The site on the PpiC domain of the Shewanella sp. chaperone SurA posed a mixed chemical problem. Acidic side chains lay among prolines, a methionine and aromatic rings, mostly on loops. A binder had to cover the nonpolar surface while offering partners to any carboxylates it shielded from water.

Target sequence: DVEYQIGHILIDVPNNPNSEQLEASSKRANAVLERLKSGEDFRRTAIASSSGPKALEGGIWDYMNINEMPTLFAEVINGAKKGDIIGPIKSGAGFHIIKIMD

Starting antibody Fv: VH: QVQLKESGPGLVAPSQSLSITCTVSGFPITQLIFHWVRQPPGKGLEWLGMMYDSGSANYNSALKSRLSISKDNSKSQVFLKMNSLQTDDTAMYYCASRLIWGNRSEPYWGQGTSVTVSS VL: DIVMTQSPSSLAMSVGQKVTMNCKSSQSLLSSKSKRYRLAWYQQKPGQSPKLLIYFASNRASGVPDRFIGSGSGTDFTLTISSVEAEDLADYFCQQSYSTTRTFGGGTKVEIK

Predicted complex (target, then binder):
Amino acid sequence: DVEYQIGHILIDVPNNPNSEQLEASSKRANAVLERLKSGEDFRRTAIASSSGPKALEGGIWDYMNINEMPTLFAEVINGAKKGDIIGPIKSGAGFHIIKIMD
Amino acid sequence: QVQLKESGPGLVAPSQSLSITCTVSGFPITQLIFHWVRQPPGKGLEWLGMMYDSGSANYNSALKSRLSISKDNSKSQVFLKMNSLQTDDTAMYYCASRLIWGNRSEPYWGQGTSVTVSS
Amino acid sequence: DIVMTQSPSSLAMSVGQKVTMNCKSSQSLLSSKSKRYRLAWYQQKPGQSPKLLIYFASNRASGVPDRFIGSGSGTDFTLTISSVEAEDLADYFCQQSYSTTRTFGGGTKVEIK
Repeated sequence: DVEYQIGHILIDVPNNPNSEQLEASSKRANAVLERLKSGEDFRRTAIASSSGPKALEGGIWDYMNINEMPTLFAEVINGAKKGDIIGPIKSGAGFHIIKIMD
Repeated sequence: QVQLKESGPGLVAPSQSLSITCTVSGFPITQLIFHWVRQPPGKGLEWLGMMYDSGSANYNSALKSRLSISKDNSKSQVFLKMNSLQTDDTAMYYCASRLIWGNRSEPYWGQGTSVTVSS
Repeated sequence: DIVMTQSPSSLAMSVGQKVTMNCKSSQSLLSSKSKRYRLAWYQQKPGQSPKLLIYFASNRASGVPDRFIGSGSGTDFTLTISSVEAEDLADYFCQQSYSTTRTFGGGTKVEIK
């Protein structure tokens, strides 16, 4: 089985967001992405900025098979290389940023 | 809180088809992975299949030709269909789910729905 | 399919005793990258839905008491209840998630005498 490990950052949006709230969250997500692409440590950034379930642990998920990954992430992982930082990816929960850890 | 409730026909005649609905509340089903498990009276658990958030499914090898799992995102419902029922398909049928976000989340289970296959 | 064999099929213990039950898989459940065993233990009390106790062979699920101890490696796994309580009356099932086609063991019934 092929397994992947990703880092995950979620920049959440309020429930039923208006356009201003959505725009604000999008700007926060893009700012986080820029910091990561400029070399900021992913784990520290996740602790500081992520609302995701593993945020306090640096956003690092367990190894998962591709068929266990959220569909939202599976396609972008399939073409990506270790170290790639991908996002923002929009969902109902907000904006996601992922890093291919392994 | 994710809540799951199965509903099914209760009693079904042999050779007919079973249709069970798992209704999900408290969380978007697009962010859940689902499993179907059955348990004949007084016996162990038998995994029937699973459905990923994409809607694609894997099935128990012995039952694959008779099983179909599908969902309707707009109704927050997941469906189990089983064809060509026989009396040994009598069981409690459960749906279970876990979140797609993060590592291994603990599964949520429905209460189960009893299905009896009898003439 | 991966065959999961549990033993014993049933046992009866007094409160405070140590309970040991075994689960054997027909092939290794070790994930090559993560070095984790894809084996879970479920508890099912009479009249209730199954409840996850242990995942990755030895990790306790949230809210599971410390007396439940999962161990083992390769193809041989053990669930131990270090000091059984009356509320531990249940059937216990192992399940592998190594294959996309999941399988349960046949179960071990634990009775409290």

All structures and outcomes were computed, so every statement about binding is a prediction and none is a measurement. Numbering is sequential along each chain and follows no antibody scheme. Binder residues are marked VH or VL, and unmarked residues belong to the target.

## Round 1: VH 52 and VL 38

VH Tyr52Gly/VL Arg38Lys removed a CDR-H2 ring that rested against target Asn67 and shortened a CDR-L1 side chain that formed salt bridges with Glu3 and Glu68. With this pair, the binder was expected to bind about as tightly as the starting design, which remained the parent.

The variant could not be placed reliably on the target. Lysine may have preserved enough charge attraction, but the two effects were not separated.

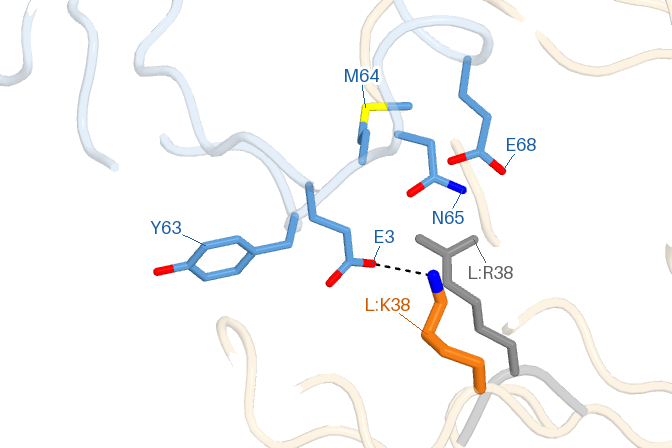
VL Arg38Lys near target Glu3, Tyr63 and Glu68, with the old side chain gray, the new one orange and target residues blue. The close-ups each come from a single predicted structure, whose polar contacts are dashed; some don't hold up in repeat predictions, and the text doesn't count them.

## Round 2: VL 98

VL Tyr98Phe removed the hydroxyl from a CDR-L3 ring that only grazed target Asp1. The change seemed to do nothing to predicted binding and was not kept. No dependable pose emerged, though so peripheral a hydroxyl probably had little to contribute.

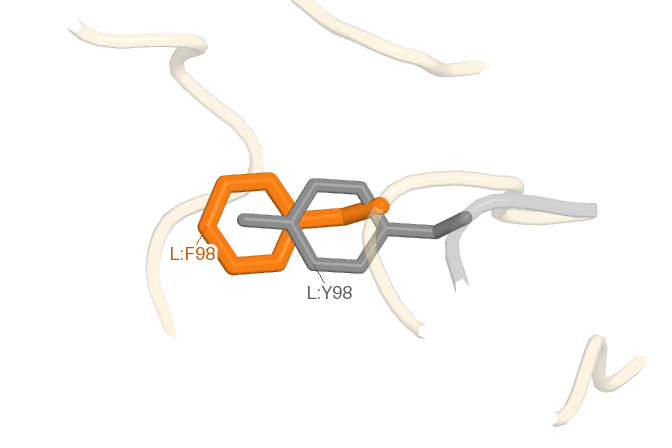
VL Tyr98Phe, with no target residue close enough to be drawn.

## Round 3: VL 38

VL Arg38Thr put a short, neutral side chain in place of the arginine paired with target Glu3 and Glu68. The variant was predicted to bind less tightly than the parent.

Its contacts were uncertain. Given the tolerance of lysine in round 1, the result suggested that this position needed a positive charge with enough reach to meet the glutamates.

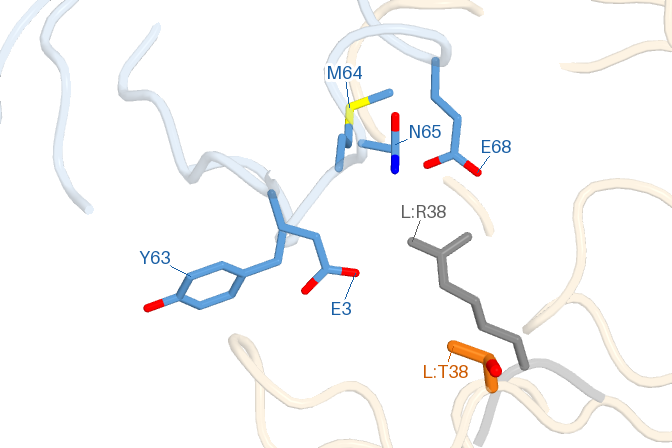
VL Arg38Thr near target Glu3, Tyr63 and Glu68.

## Round 4: VH 100 and VL 56

VH Ile100Thr/VL Phe56Gly changed a CDR-H3 isoleucine lying against target Pro70 and a CDR-L2 phenylalanine with no consistent target contact. With both substitutions, the binder was expected to bind less tightly.

The model gave no trustworthy pose. Threonine may have covered the proline ring poorly, or glycine may have removed support within the antibody.

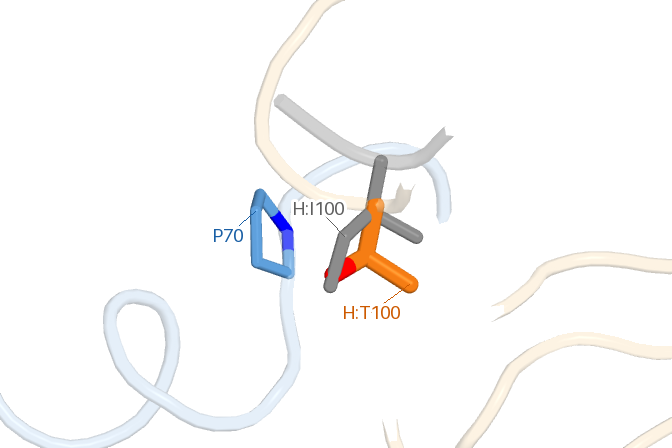
VH Ile100Thr beside target Pro70.

## Round 5: VH 53

VH Asp53Asn neutralized a CDR-H2 aspartate that sat against target Thr71 and hydrogen-bonded to its backbone and side chain. The change seemed to hurt predicted binding.

The new geometry was unresolved. Asparagine has nearly the same shape but trades an acceptor oxygen for a donor group, which plausibly suited the threonine's backbone NH and hydroxyl less well.

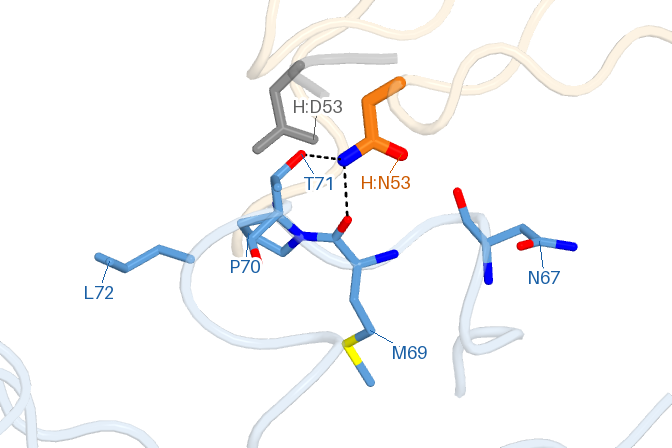
VH Asp53Asn near target Met69, Pro70 and Thr71.

## Round 6: VH 53

VH Asp53Thr replaced the same partner of target Thr71 with a branched alcohol. This variant was also computed to bind less tightly than the parent. Its placement was again uncertain, but a hydroxyl probably could not reproduce the reach and hydrogen bonding of a carboxylate.

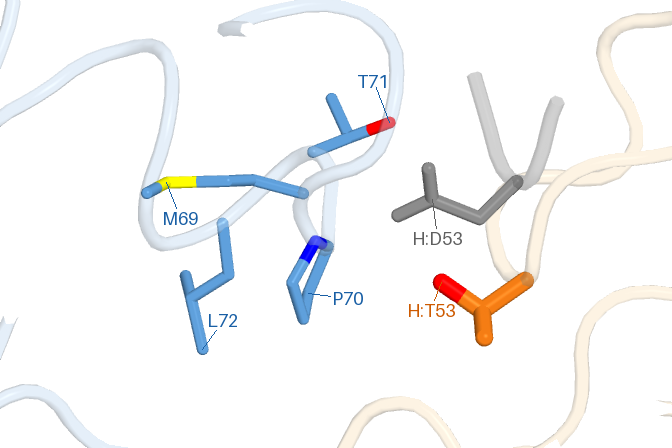
VH Asp53Thr near target Pro70, Thr71 and Leu72.

## Round 7: VH 34 and VH 102

VH Phe34Val/Gly102Asn changed a CDR-H1 residue with no persistent target contact and a CDR-H3 glycine that brushed Trp61 and Met64. With this pair, the binder was expected to bind far more tightly, and it became the parent.

VH Val34 still made no regular contact, and VH Asn102 only skimmed Asp62 and Met64. Elsewhere, VH Ser54 gained a hydrogen bond to Thr71, VH Arg98 bonded to the Glu68 backbone, and VH Ile100 met Trp61. VH Tyr52 left Asn67, and VH Trp101 left Pro70 and Phe73. The gain may have come from reseating the loops, and neither substitution could be credited alone.

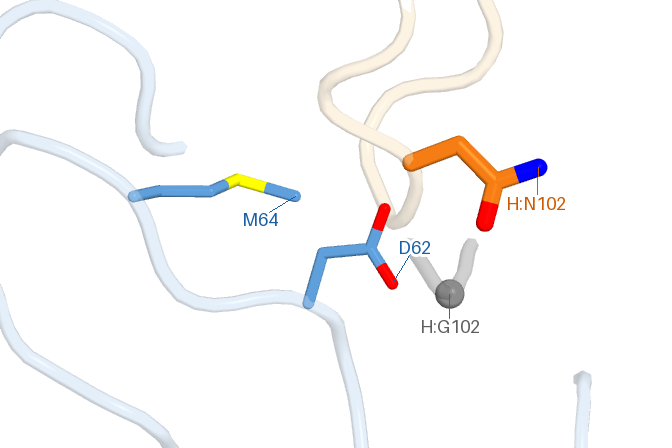
VH Gly102Asn near target Asp62 and Met64, with the old binder laid onto the new pose.

## Round 8: VH 53 and VH 101

VH Asp53Asn/Trp101Leu altered the aspartate that touched target Pro70 and bonded to Thr71, along with a tryptophan that lay against Pro53, Lys54 and Trp61 and shared a backbone hydrogen bond with Asp62. The change seemed to weaken predicted binding.

VH Asn53 bonded to the Met69 backbone instead, and VH Ser54 also lost Thr71. VH Leu101 touched Pro53, Trp61 and Met64, but lacked the Lys54 contact and the backbone bond. Either set of losses could have been responsible.

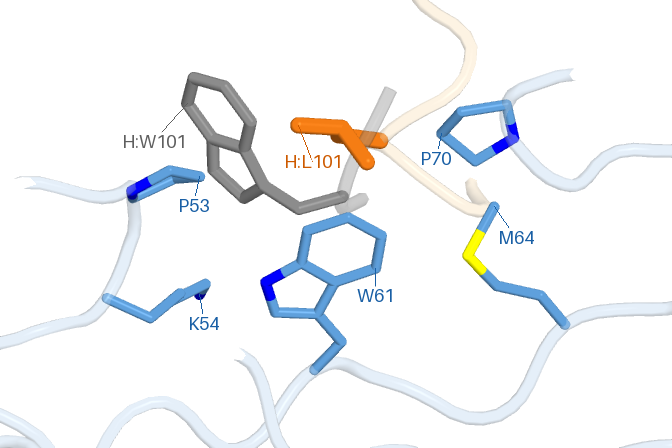
VH Trp101Leu among target Pro53, Lys54, Trp61 and Met64.

## Round 9: VL 34 and VL 36

VL Ser34Asn/Arg36Val fell in CDR-L1, where the serine hydrogen-bonded to target Glu3 and rested on Tyr63. The arginine had no stable contact in this parent. The variant was predicted to bind far less tightly.

VL Asn34 kept Tyr63 but lost Glu3, while VL Val36 found no partner. Nearby VL Lys33 lost its bond to the Glu3 backbone and its packing against Asp102. The larger asparagine may have displaced the loop, although removing a positive charge near an acidic surface could also have mattered.

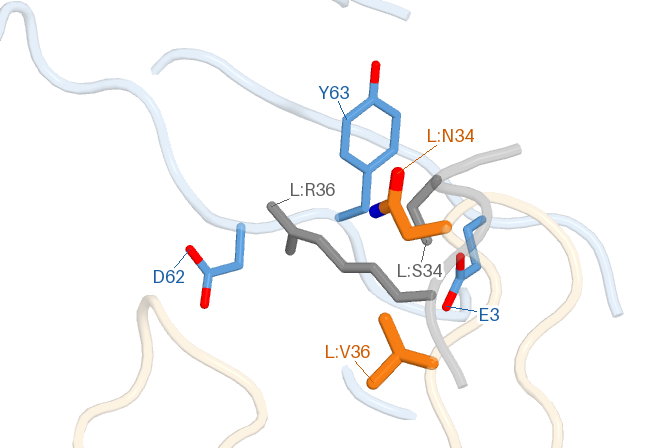
VL Ser34Asn/Arg36Val near target Glu3, Dummy-free view of Asp62 and Tyr63.

## Round 10: VL 101

VL Thr101Ser removed a methyl group from a CDR-L3 residue with no lasting target contact. With it, the binder was expected to bind about as tightly, and the parent was retained. The serine likewise stayed off the target, and loss of the VH Ser54 hydrogen bond to Thr71 carried no evident cost.

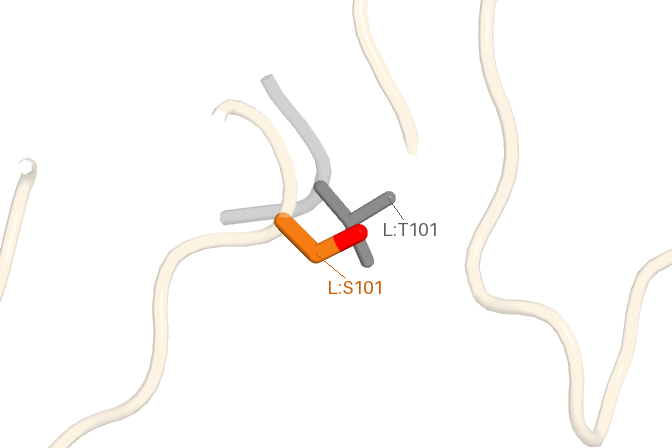
VL Thr101Ser, with no target residue near enough to be shown.

## Round 11: VH 101

VH Trp101Tyr reduced the ring system lying against target Pro53, Lys54 and Trp61. The change seemed to hurt modelled binding.

Tyrosine kept those neighbours and the backbone bond to Asp62, but losses elsewhere included the salt bridge from VH Arg104 to Asp62. The broader indole may have filled the patch and positioned CDR-H3 better, which would also fit the leucine result.

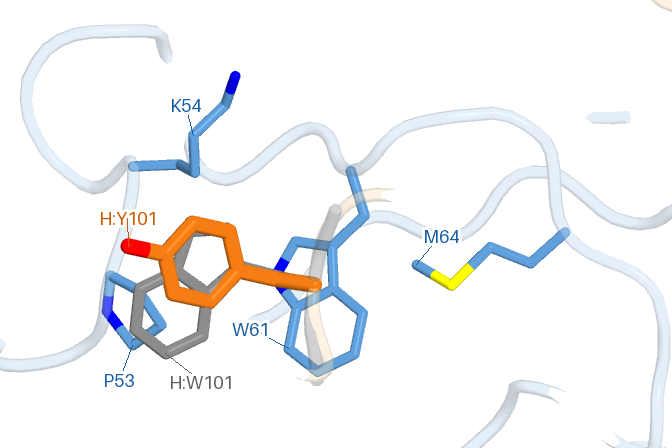
VH Trp101Tyr against target Pro53, Lys54 and Trp61.

## Round 12: VH 104

VH Arg104Pro removed a CDR-H3 arginine that paired with target Asp62 while sitting near the like charge of Lys54. The variant was predicted to bind far less tightly than the parent.

Proline scarcely reached Asp62. The backbones of VH Trp101 and VH Asn103 lost their bonds to that residue, and VH Ile100 left Trp61. New salt bridges from VL Arg36 to Asp62 and VL Arg102 to Glu68 did not compensate. Proline probably distorted the loop as well as removing its charge.

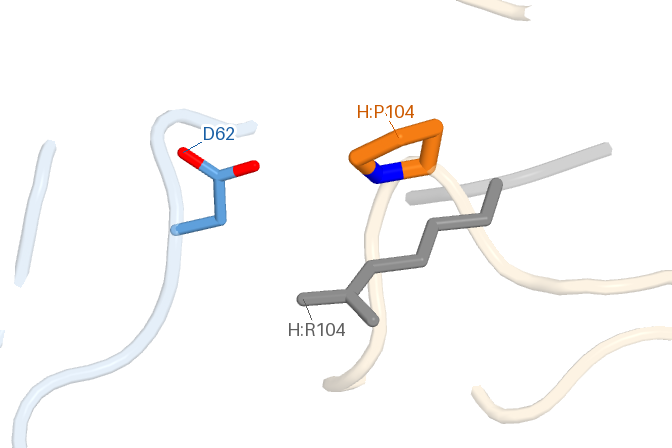
VH Arg104Pro beside target Asp62.

## Round 13: VH 53

VH Asp53Tyr put a large ring where the aspartate touched target Pro70 and bonded to Thr71. With it, the binder was expected to bind less tightly.

Tyrosine still lay against Pro70, but neither it nor VH Ser54 bonded to Thr71. As with asparagine and threonine, the likely cost was the missing compact carboxylate.

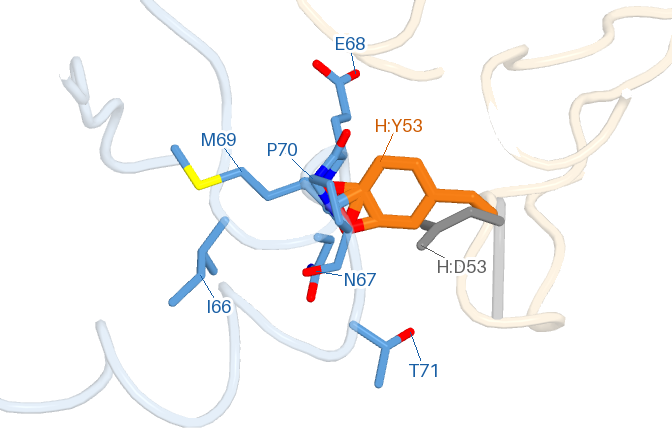
VH Asp53Tyr near target Glu68, Pro70 and Thr71, with the old binder laid onto the new pose.

## Round 14: VH 100

VH Ile100Phe enlarged the side chain that met target Trp61 and Pro70. The change seemed to reduce predicted affinity.

Phenylalanine kept both partners, while contacts elsewhere were both gained and lost around Glu68. The contacts did not clearly explain the result, though a flat ring may have fitted less well than a branched chain.

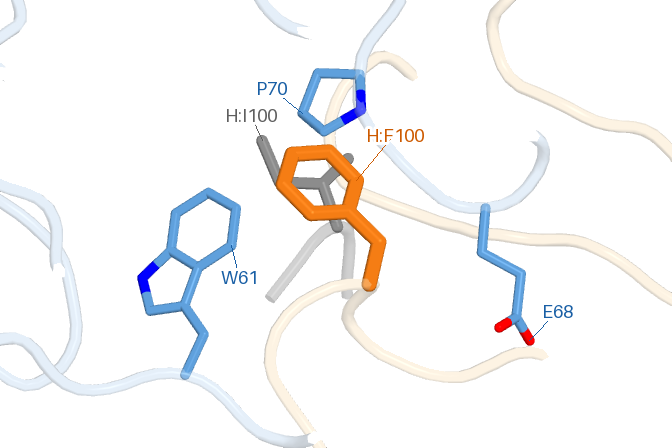
VH Ile100Phe near target Trp61, Glu68 and Pro70.

## Round 15: VH 33

VH Ile33Leu moved the branch point of a CDR-H1 side chain that had no consistent target contact. The variant was predicted to bind more tightly and became the parent.

Leucine settled against Glu68, and VH Tyr52 met Asn67 and Glu68. VH Ser54 now bonded to Thr71 through its backbone instead of its side chain, while VH Arg98 lost its bond to the Glu68 backbone. Branching farther from the main chain probably let leucine cover the glutamate's nonpolar stem.

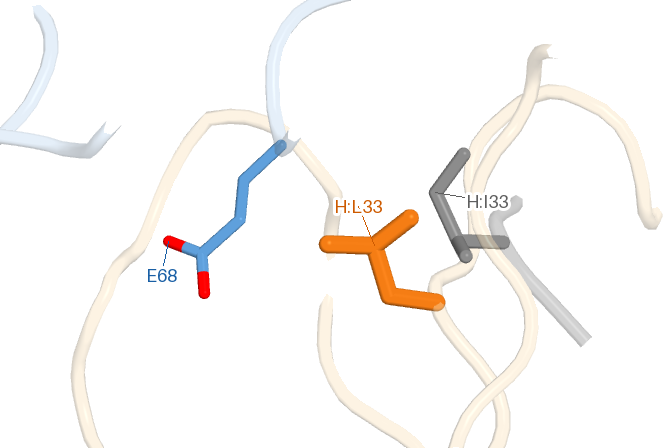
VH Ile33Leu beside target Glu68.

## Round 16: VL 34

VL Ser34Ala removed the hydroxyl from a serine that, in this parent, only rested on target Tyr63. With it, the binder was expected to bind more tightly, and the substitution was carried forward.

Alanine kept the same contact, so no new interaction explained the gain. A small nonpolar group may have been easier to bury against the ring than a hydroxyl with no target partner, consistent with the poor showing of the asparagine-containing pair.

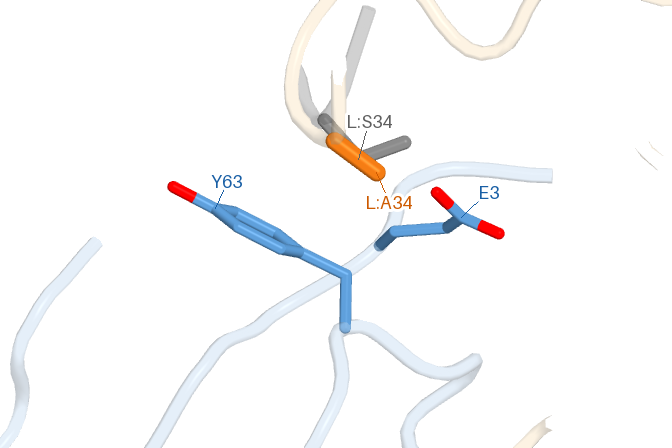
VL Ser34Ala near target Glu3 and Tyr63.

## Round 17: VH 104

VH Arg104Gln replaced the arginine paired with target Asp62, near Lys54, with a neutral polar side chain. The change seemed to hurt predicted binding severely.

Glutamine made only glancing contact with Asp62, and VH Asn103 came away from Met64. Because glutamine lacks proline's backbone restriction, the result pointed to the salt bridge itself, which apparently outweighed any repulsion from Lys54.

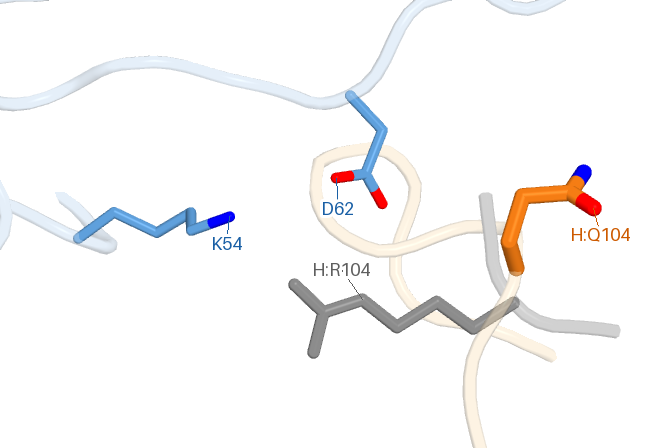
VH Arg104Gln near target Lys54 and Asp62.

## Round 18: VH 33 and VH 104

VH Leu33Ile/Arg104Tyr reverted the leucine lying against target Glu68 and replaced the arginine paired with Asp62. The variant was predicted to bind less tightly than the parent.

VH Ile33 lost the glutamate contact, and VH Tyr104 only grazed Asp62. Both losses probably contributed, although the contacts did not explain why the drop was milder than with glutamine.

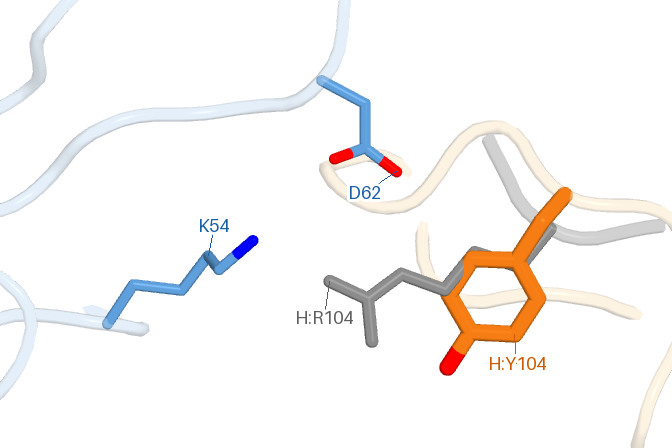
VH Arg104Tyr near target Lys54 and Asp62.

## The resulting design

The best design came from round 16 and carried VH Ile33Leu/Phe34Val/Gly102Asn and VL Ser34Ala. It was predicted to bind far more tightly than the start, with a confidently modelled interface.

Final sequence: VH: QVQLKESGPGLVAPSQSLSITCTVSGFPITQLLVHWVRQPPGKGLEWLGMMYDSGSANYNSALKSRLSISKDNSKSQVFLKMNSLQTDDTAMYYCASRLIWNNRSEPYWGQGTSVTVSS VL: DIVMTQSPSSLAMSVGQKVTMNCKSSQSLLSSKAKRYRLAWYQQKPGQSPKLLIYFASNRASGVPDRFIGSGSGTDFTLTISSVEAEDLADYFCQQSYSTTRTFGGGTKVEIK

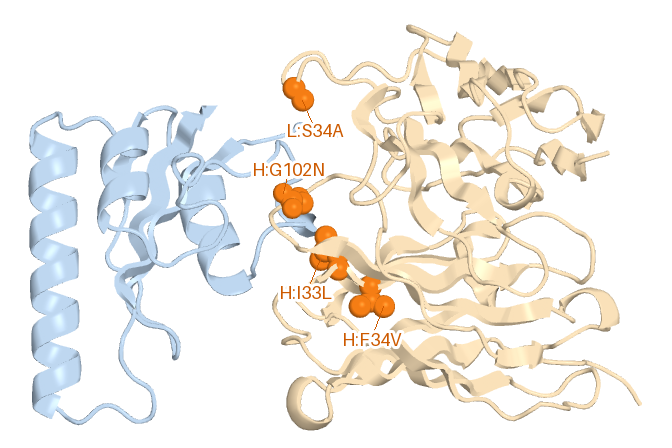
The whole final complex, with the target pale blue, the binder pale orange and side chains that differ from the start as orange spheres.

## What the predictions favored

The predictions favored a CDR-H3 that combined fitted nonpolar surface with charge. VH Ile100 covered target Trp61 and Pro70, VH Trp101 covered Pro53, Lys54 and Trp61, and VH Arg104 paired with Asp62, which the loop's backbone also hydrogen-bonded. VH Asn102, which bonded to Lys54 in the final model, was favored together with VH Val34.

Long, positive side chains met the other acids: VH Arg98 and VL Arg102 at Glu68, VL Arg38 at Glu3, and VL Lys33 at Asp102. Of these, only VL 38 was varied. The models also preferred aspartate at VH 53 for Thr71, leucine at VH 33 against Glu68, and a small alanine at VL 34 against Tyr63.

The predictions argued against removing the charge at VH 53, VL 38 or especially VH 104, shrinking the ring at VH 101, or placing phenylalanine at VH 100. Larger polar groups at VL 34 and polar ones at VH 100 also looked unfavorable, though that evidence came only from paired substitutions.